# Mutations in an antibody Fv against an HPr domain-containing protein

The target was an HPr domain-containing protein from Oscillospiraceae: MTVVRKFRSAEELRCLRRMACSVPEEVMLRETEGDVLADAKSLIGLFALDYSRPVCIVTDSQELLSQLDYLDEEARCASF

The starting Fv, with VH and VL each numbered sequentially, was: VH: EVQLLESGGGLVQPGGSLRLSCAASGFTFSKTAMNWVRQAPGKGLEWVSSISPSGSSTYYADSVKGRFTISRDNSKNTLYLQMNSLRAEDTAVYYCAGIDYEYGKLVWGQGTTVTVSS VL: DIQMTQSPSSLSASVGDRVTITCRSSQRISINLNWYQQKPGKAPKLLIFVVDILESGVPSRFRGSGSETDFTLTISGLQPEDSATYYCQQKRDGVRTFGGGTKVEIK

This is the structural model for those sequences.
Amino acid sequence: MTVVRKFRSAEELRCLRRMACSVPEEVMLRETEGDVLADAKSLIGLFALDYSRPVCIVTDSQELLSQLDYLDEEARCASF
Amino acid sequence: EVQLLESGGGLVQPGGSLRLSCAASGFTFSKTAMNWVRQAPGKGLEWVSSISPSGSSTYYADSVKGRFTISRDNSKNTLYLQMNSLRAEDTAVYYCAGIDYEYGKLVWGQGTTVTVSS
Amino acid sequence: DIQMTQSPSSLSASVGDRVTITCRSSQRISINLNWYQQKPGKAPKLLIFVVDILESGVPSRFRGSGSETDFTLTISGLQPEDSATYYCQQKRDGVRTFGGGTKVEIK
Repeated sequence: MTVVRKFRSAEELRCLRRMACSVPEEVMLRETEGDVLADAKSLIGLFALDYSRPVCIVTDSQELLSQLDYLDEEARCASF
Repeated sequence: EVQLLESGGGLVQPGGSLRLSCAASGFTFSKTAMNWVRQAPGKGLEWVSSISPSGSSTYYADSVKGRFTISRDNSKNTLYLQMNSLRAEDTAVYYCAGIDYEYGKLVWGQGTTVTVSS
Repeated sequence: DIQMTQSPSSLSASVGDRVTITCRSSQRISINLNWYQQKPGKAPKLLIFVVDILESGVPSRFRGSGSETDFTLTISGLQPEDSATYYCQQKRDGVRTFGGGTKVEIK
């Protein structure tokens, strides 16, 4: 299962890592064009990718995939 | 256990050429993007060039475009920098650096010195 | 190319002081903003990556913050071993740029 997502802040990456650490399945990040791969559960692994472009989230975790839908624009803009 | 060892530095005249090598060990080199970073005596760090894990993408600082070529040989775990048309401004310690994909750890070499002087 | 303006270029502070170093980019950058520490005669050492994540073994007195164009490294409770030059570094679209460096000296 692959979801493409743009990360706009370090907070979004920390959220993803917390979610990834809460599920037993592997959660990987991959650049959409290229061959760099990182473990989303690893802090230093997040260093490996270029976040100026959207990245692929690769996982079989249905729980994580459903949580990603809630982390979209709505969650970040909930100040209203 | 993770090591990067640069070599090929030396004294060269302006307009000359050198080829730097960086031997990697202790990590999966073929999955790691690699970089050259230099530091002139008494000056700050300057990024020079980067290469993707497969070698399909290369990037250069404006100061070296057209003169330097980054390459890699994944079968030999070796990174290269071909430096042509050298100038006095290229005098620096040259470091190779990479992010170990498996552990996400930044690795630096000890540096090799390039001196461009008449 | 993106320029990284780092300030101050040098500072002198006492043990125990709070020190703040700033880094400003000429364009909005993503979150690939790193901080390195370099002591004389040695290779640079990664200190902080992705704005605010400490590398393994880095003391908690170091802290990163910022977003978009303005980024900060803070040392709370400066120690003698923190005497070094500090560099910020951005990565965007495969290109990296270092700031000019900040030399931190202990009084």

All structures were predicted, and the effect of every mutation was inferred by computation rather than measured.

## Design 1: VH P53H + VH G104F + VL I31Q

The combination VH P53H + VH G104F + VL I31Q was a poorer predicted binder than its parent, the starting Fv. In the parent, VH Pro53 rested against target Asp35 and Val36, VH Gly104 grazed target Ile44, and VL Ile31 packed against target Ser9, Leu13 and Tyr51. The mutant could not be placed reliably on the target. A polar glutamine may have suited the largely hydrophobic surroundings of VL position 31 poorly, but any of the three mutations could have been responsible.

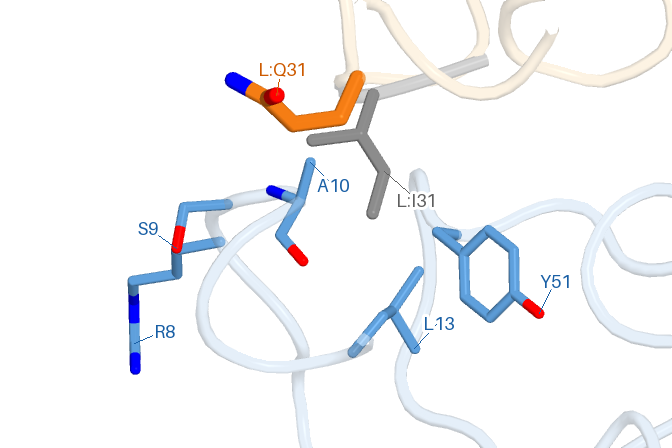
VL I31Q, with the mutant laid onto the parent's pose, showing the old side chain in gray, the new one in orange and target Arg8, Ser9, Ala10, Leu13 and Tyr51 in blue. Each close-up shows one of several predicted models, with close polar atoms joined by dashes; the text counts only contacts that most of the models share.

## Design 2: VL V51F

VL V51F, in CDR-L2, was computed to be unfavorable. The valine had no consistent contact with the target, and the phenylalanine mutant gave no dependable pose, so the contacts did not explain the result.

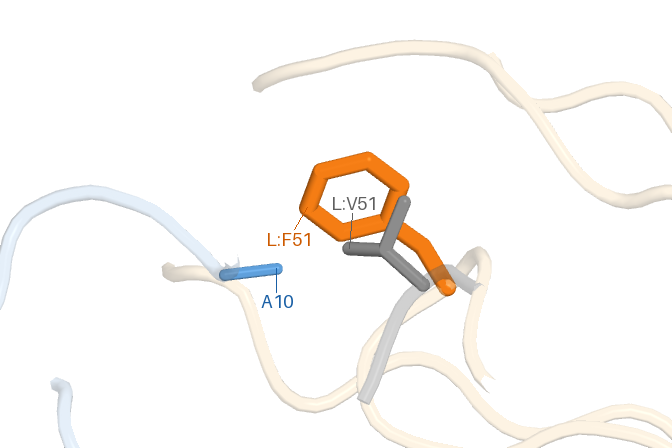
VL V51F, shown with target Ala10.

## Design 3: VL D93E

VL D93E was expected to leave affinity about the same and was not kept. In CDR-L3, Asp93 made backbone hydrogen bonds to target Asp50 and Ser52, a further hydrogen bond to Ser52 and a salt bridge with target Arg53, but lay near the like charge of Asp50. The longer glutamate retained the backbone bond to Asp50 and leaned against Arg53. Reduced repulsion may have offset the lost polar contacts.

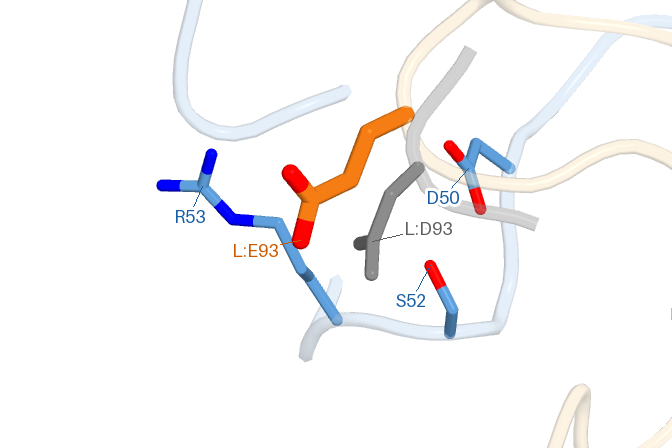
VL D93E beside target Asp50, Ser52 and Arg53.

## Design 4: VH G104E

VH G104E was expected to enhance affinity greatly, and this design became the parent. Where the CDR-H3 glycine had only brushed target Ile44, glutamate packed against target Ser42 and Ile44 and hydrogen-bonded to Ser42 and to the backbone of Leu43 and Ile44. The latter two residues begin a target helix. Exposed backbone NH groups at the start of a helix are good partners for a carboxylate, which probably explained the gain.

Elsewhere, VH Ser52 gained a hydrogen bond to target Asp35, VL Ser30 gained one to the backbone of target Ser52, and VH Leu106 settled against target Phe47. VL Ile53 lost its packing against target Leu43.

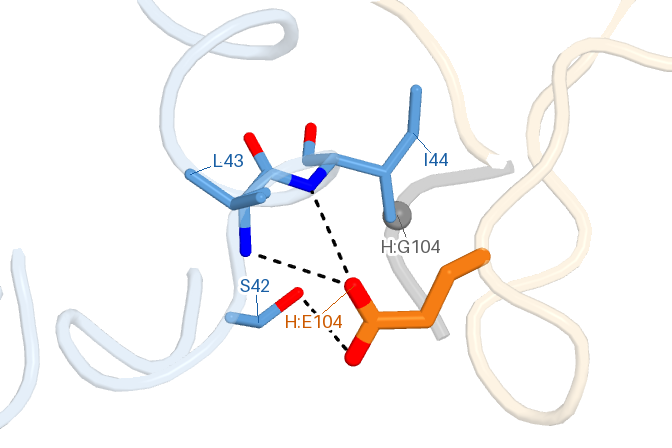
VH G104E with target Ser42, Leu43 and Ile44, with the old binder laid onto the new pose.

## Design 5: VL D93N

With VL D93N, predicted binding was essentially unchanged, and the parent was retained. Asparagine preserved the hydrogen bonds to target Asp50 and Ser52, and replaced the salt bridge to target Arg53 with a hydrogen bond and packing. A negative charge therefore seemed dispensable here, perhaps because attraction to Arg53 had been balanced by repulsion from Asp50.

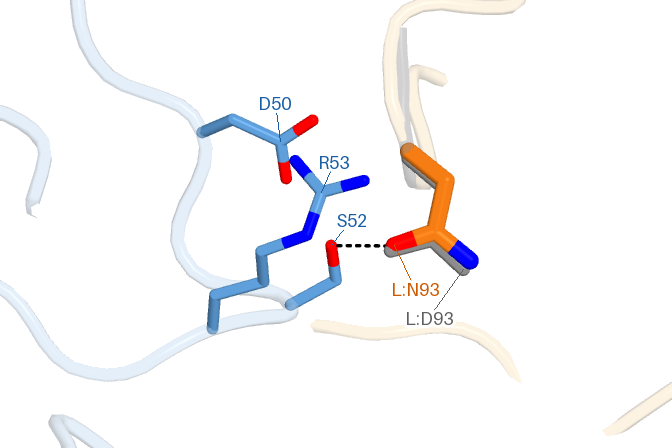
VL D93N beside target Asp50, Ser52 and Arg53.

## Design 6: VH S57V

VH S57V was computed to be neutral and was not carried forward. Serine and valine at this CDR-H2 position both made only glancing contact with target Gly34, probably too little for their different polarity to matter.

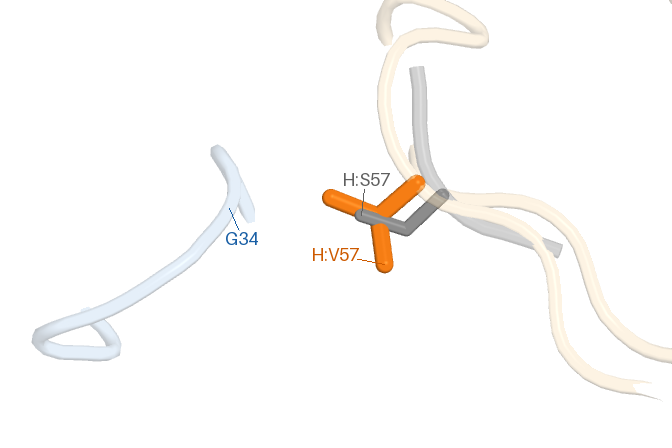
VH S57V, shown with target Gly34.

## Design 7: VH S54T + VH L106W + VL F49Y

Together, VH S54T + VH L106W + VL F49Y gave a far poorer predicted binder. In the parent, VH Ser54 hydrogen-bonded to target Asp35, VH Leu106 lay against target Phe47, and the framework residue VL Phe49 covered target Leu43, Ile44 and Phe47. No reliable pose emerged for the mutant. Enlarging two side chains that met the same target phenylalanine may have crowded it, although their effects were not separated from each other or from S54T.

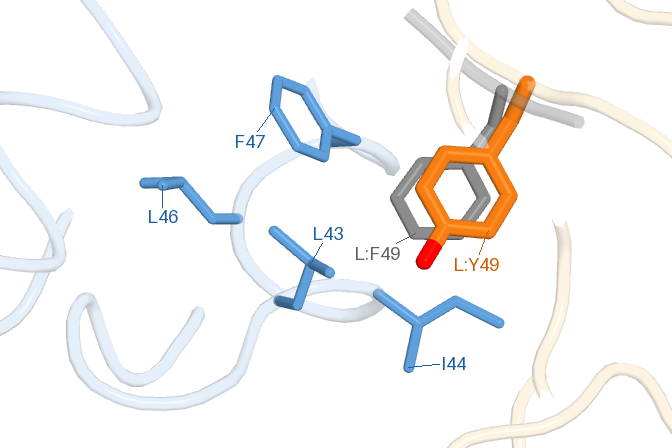
VL F49Y with target Leu43, Ile44, Leu46 and Phe47.

## Design 8: VL N32L

VL N32L was expected to reduce affinity sharply. The CDR-L1 asparagine had hydrogen-bonded to the backbone of Leu49 and Tyr51 in a target loop, and the mutant's placement was uncertain. Leucine is similar in size but its side chain cannot form hydrogen bonds, so it probably left those backbone groups without a partner.

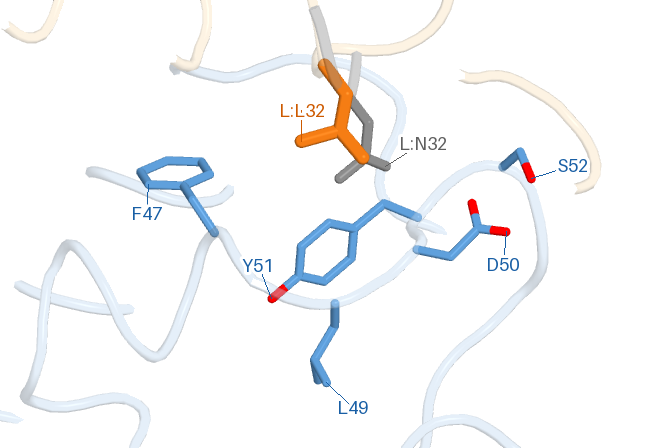
VL N32L with target Phe47, Leu49, Asp50, Tyr51 and Ser52.

## Design 9: VH I99L

VH I99L, in CDR-H3, was computed to be unfavorable. Both isomers packed against Ile44, Phe47 and Ala48 on the target helix, and the mutant added a contact between VH Tyr101 and target Gly45. The contacts did not account for the decline, though the β-branched isoleucine may have fitted this surface more closely.

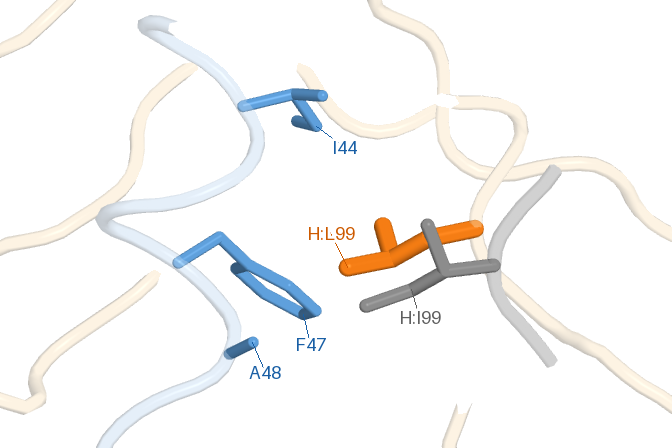
VH I99L with target Ile44, Phe47 and Ala48.

## Design 10: VH G55P

VH G55P made neither a better nor a poorer predicted binder, so the parent stayed. Proline, like glycine, only skimmed target Asp35. The neighboring VH Ser56 gained hydrogen bonds to that aspartate, but these brought no evident net benefit.

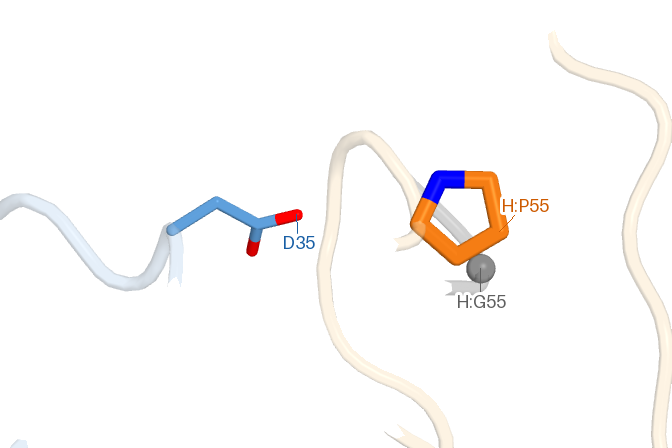
VH G55P, shown with target Asp35.

## Design 11: VH L106D

VH L106D was computed to be strongly unfavorable. The CDR-H3 leucine had packed against target Phe47, whereas aspartate made no lasting target contact. Nearby, VH Ile99 lost its contact with target Ala48, and VH Glu104 lost its packing against target Ser42 and its bond to the backbone of target Leu43.

New contacts from VH Tyr101 to target Ala48 and from VL Ile53 to target Leu43 did not compensate. Placing a charge beside a hydrophobic patch appeared both to remove useful packing and to disturb the rest of CDR-H3.

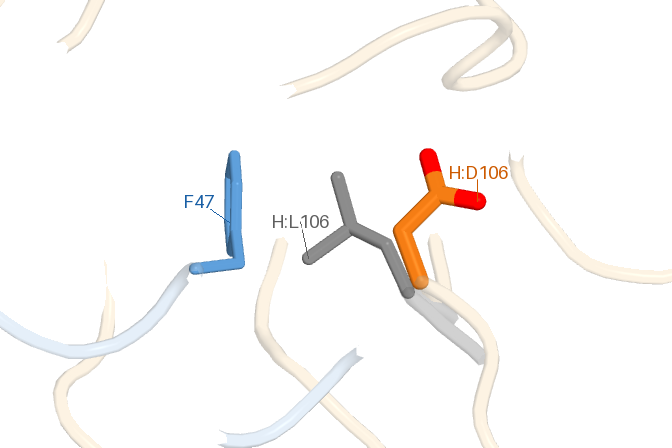
VH L106D, shown with target Phe47.

## Design 12: VH S54T + VH S56Y + VL I53V

VH S54T + VH S56Y + VL I53V was expected to reduce affinity. VH Thr54 kept the serine's contacts with target Asp35, and VH Tyr56 packed against target Gly34 where serine had grazed Asp35. VL Ile53 had lightly touched target Arg14, Leu43 and Leu46, but the shorter valine brushed only Leu43.

VH Tyr101 gained contact with target Gly45, while packing was lost between VH Pro53 and target Asp35 and between VH Glu104 and target Ser42. Those losses may have mattered, but could not be traced to one mutation.

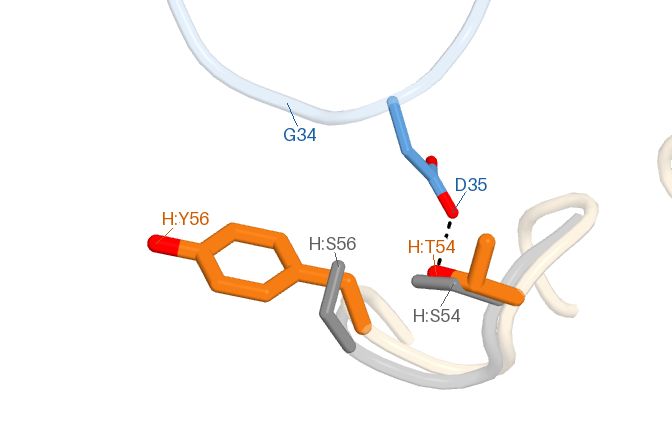
VH S54T + VH S56Y with target Gly34 and Asp35.

## Design 13: VH P53F + VH S56G + VH L106I

Combining VH P53F + VH S56G + VH L106I produced a poorer predicted binder. Each position kept its partners: VH Phe53 lay against target Asp35 and Val36, VH Gly56 grazed Asp35, and VH Ile106 met target Phe47. Only the bond from VL Ser30 to the backbone of target Ser52 disappeared, so the contacts offered little explanation.

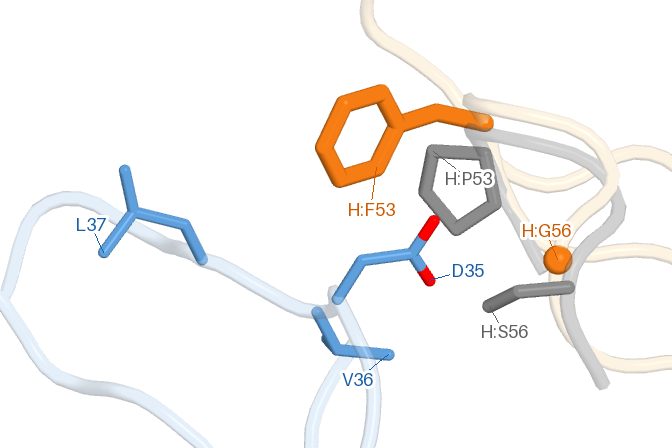
VH P53F + VH S56G with target Asp35, Val36 and Leu37.

## Design 14: VH S54F + VH L106Q + VL G94L

For VH S54F + VH L106Q + VL G94L, the expected reduction in affinity was large. In the parent, VH Ser54 bonded to target Asp35, VH Leu106 contacted target Phe47, and VL Gly94 made a backbone hydrogen bond to target Asp50. The mutant complex could not be modelled with confidence. Loss of the serine hydroxyl, a polar group beside Phe47 and added bulk in CDR-L3 were all plausible causes.

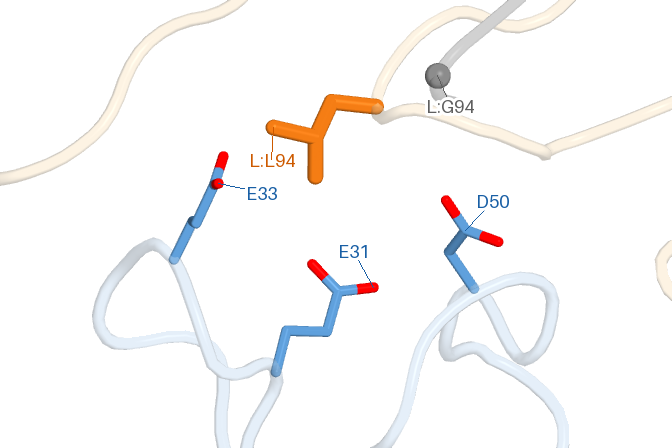
VL G94L with target Glu31, Glu33 and Asp50.

## Design 15: VH K105Q + VL I53F + VL D93N

VH K105Q + VL I53F + VL D93N yielded a better predicted binder, which became the parent. VL Ile53 had scarcely reached target Arg14, Leu43 and Leu46, whereas phenylalanine packed against all three as well as Ala10 and Leu13, spanning two target helices. VH Gln105, like the lysine, only grazed target Ile44. VL Asn93 again kept the bonds to target Asp50 and Ser52 and traded the salt bridge with Arg53 for a hydrogen bond.

VH Tyr101 also gained packing against target Ala38 and Ala48, and VL Val50 against target Tyr51, while VL Phe49 lost its packing against target Ile44. Since D93N alone had been neutral, the aromatic ring filling a mostly hydrophobic site was a plausible explanation, but no design isolated it.

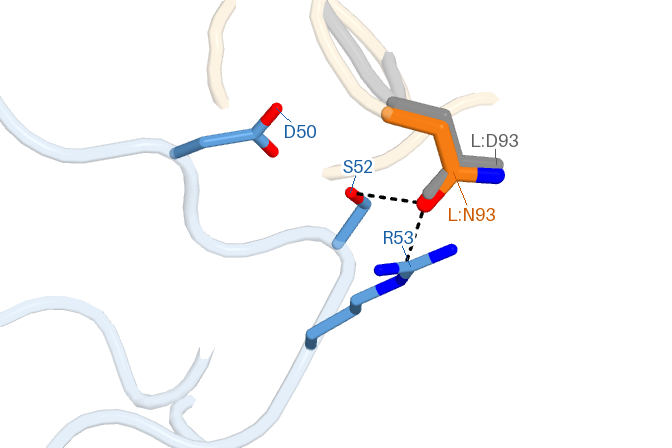
VL D93N with target Asp50, Ser52 and Arg53.

## Design 16: VH Y103N + VL V51I + VL V95L

The computed effect of VH Y103N + VL V51I + VL V95L was neutral, and the mutations were not kept. None of these positions contacted the target consistently before or after. The tolerance of isoleucine at VL position 51, unlike phenylalanine earlier, suggested room for only a modest increase in size.

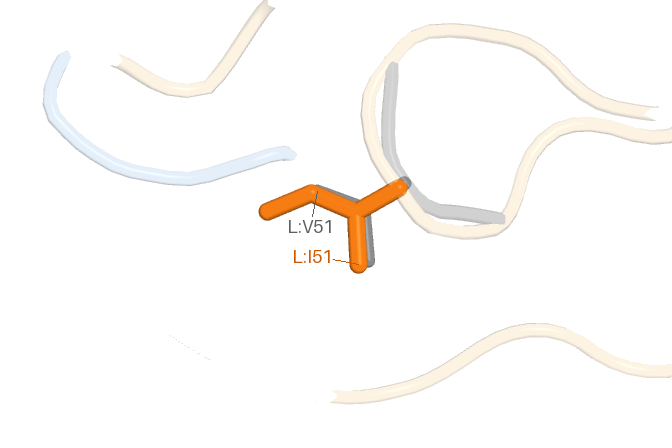
VL V51I, with no target residue close enough to be drawn.

## Design 17: VH S52E + VH G55R + VL N34G

The set VH S52E + VH G55R + VL N34G was computed to be unfavorable. VH Ser52 had hydrogen-bonded to target Asp35, whereas glutamate brought a negative charge close to target Glu31 and Asp35. VH Arg55 lacked even the glycine's slight contact with Asp35, and VL Gly34 gave up the asparagine's packing against target Phe47.

VH Tyr101 also lost contact with target Ala38, and VL Ser30 lost its bond to the backbone of target Ser52. Both charge repulsion and poorer cover of Phe47 may have contributed.

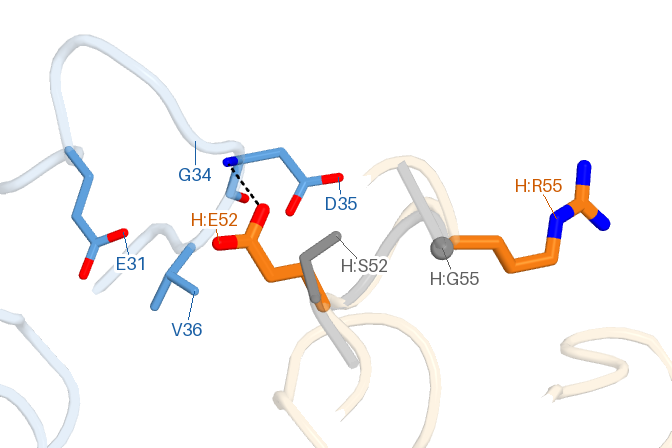
VH S52E + VH G55R with target Glu31, Gly34, Asp35 and Val36.

## Design 18: VL R92Q

VL R92Q left expected affinity about where it was, and the parent was retained. The CDR-L3 arginine had only brushed target Asp50 and Ser52. Glutamine packed against that serine while VL Ser30 lost its bond to the same residue's backbone, changes that were perhaps minor or cancelled out.

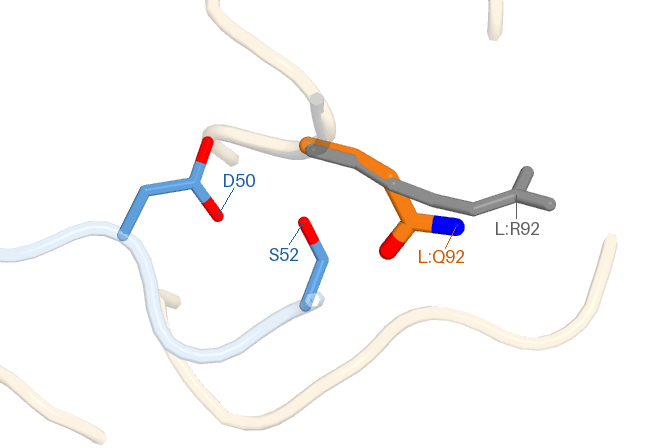
VL R92Q with target Asp50 and Ser52.

## The resulting Fv

Design 15 was the best overall, carrying VH G104E + VH K105Q + VL I53F + VL D93N. It was a far better predicted binder than the starting Fv, and its interface was modelled with confidence.

Its sequence was: VH: EVQLLESGGGLVQPGGSLRLSCAASGFTFSKTAMNWVRQAPGKGLEWVSSISPSGSSTYYADSVKGRFTISRDNSKNTLYLQMNSLRAEDTAVYYCAGIDYEYEQLVWGQGTTVTVSS VL: DIQMTQSPSSLSASVGDRVTITCRSSQRISINLNWYQQKPGKAPKLLIFVVDFLESGVPSRFRGSGSETDFTLTISGLQPEDSATYYCQQKRNGVRTFGGGTKVEIK

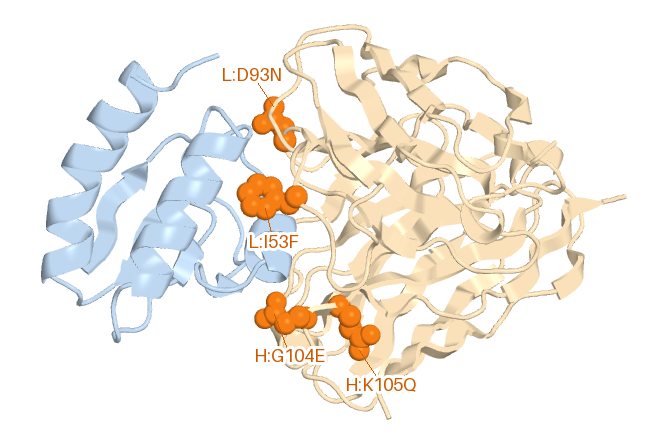
The whole final complex, with the target in pale blue, the binder in pale orange and the side chains that differ from the start as orange spheres.

## What the predictions favored against this target

The predictions favored hydrophobic cover of the target helix from Leu43 to Ala48, especially Phe47, which was surrounded by VH Ile99 and Leu106 and VL Asn34, Leu46 and Phe49. At the start of that helix, they strongly favored glutamate at VH position 104, bonding to target Ser42 and the adjacent backbone. An aromatic residue at VL position 53, bridging to target Ala10, Leu13 and Arg14, belonged to a favorable combination. VL Ile31 and Val50 added packing nearby, and VL Asp52 paired with target Arg14.

Around this core, the favored designs met the target's loops with small polar residues. VL Ser30 and Asn32 bonded to the backbone between target Leu49 and Ser52, VL Gly94 to target Asp50, and VH Ser52 and Ser54 to target Asp35. VL position 93 accepted aspartate, glutamate or asparagine, and mutations at the marginal VH positions 55 and 57 and VL position 92 changed little when made alone.

The predictions argued most clearly against a negative charge at VH position 106 and a nonpolar replacement for VL Asn32. They also disfavored leucine at VH position 99 and a bulky ring at VL position 51. With less certainty, because the mutations came in groups, they disfavored extra bulk around target Phe47 and an acidic side chain facing target Glu31 and Asp35.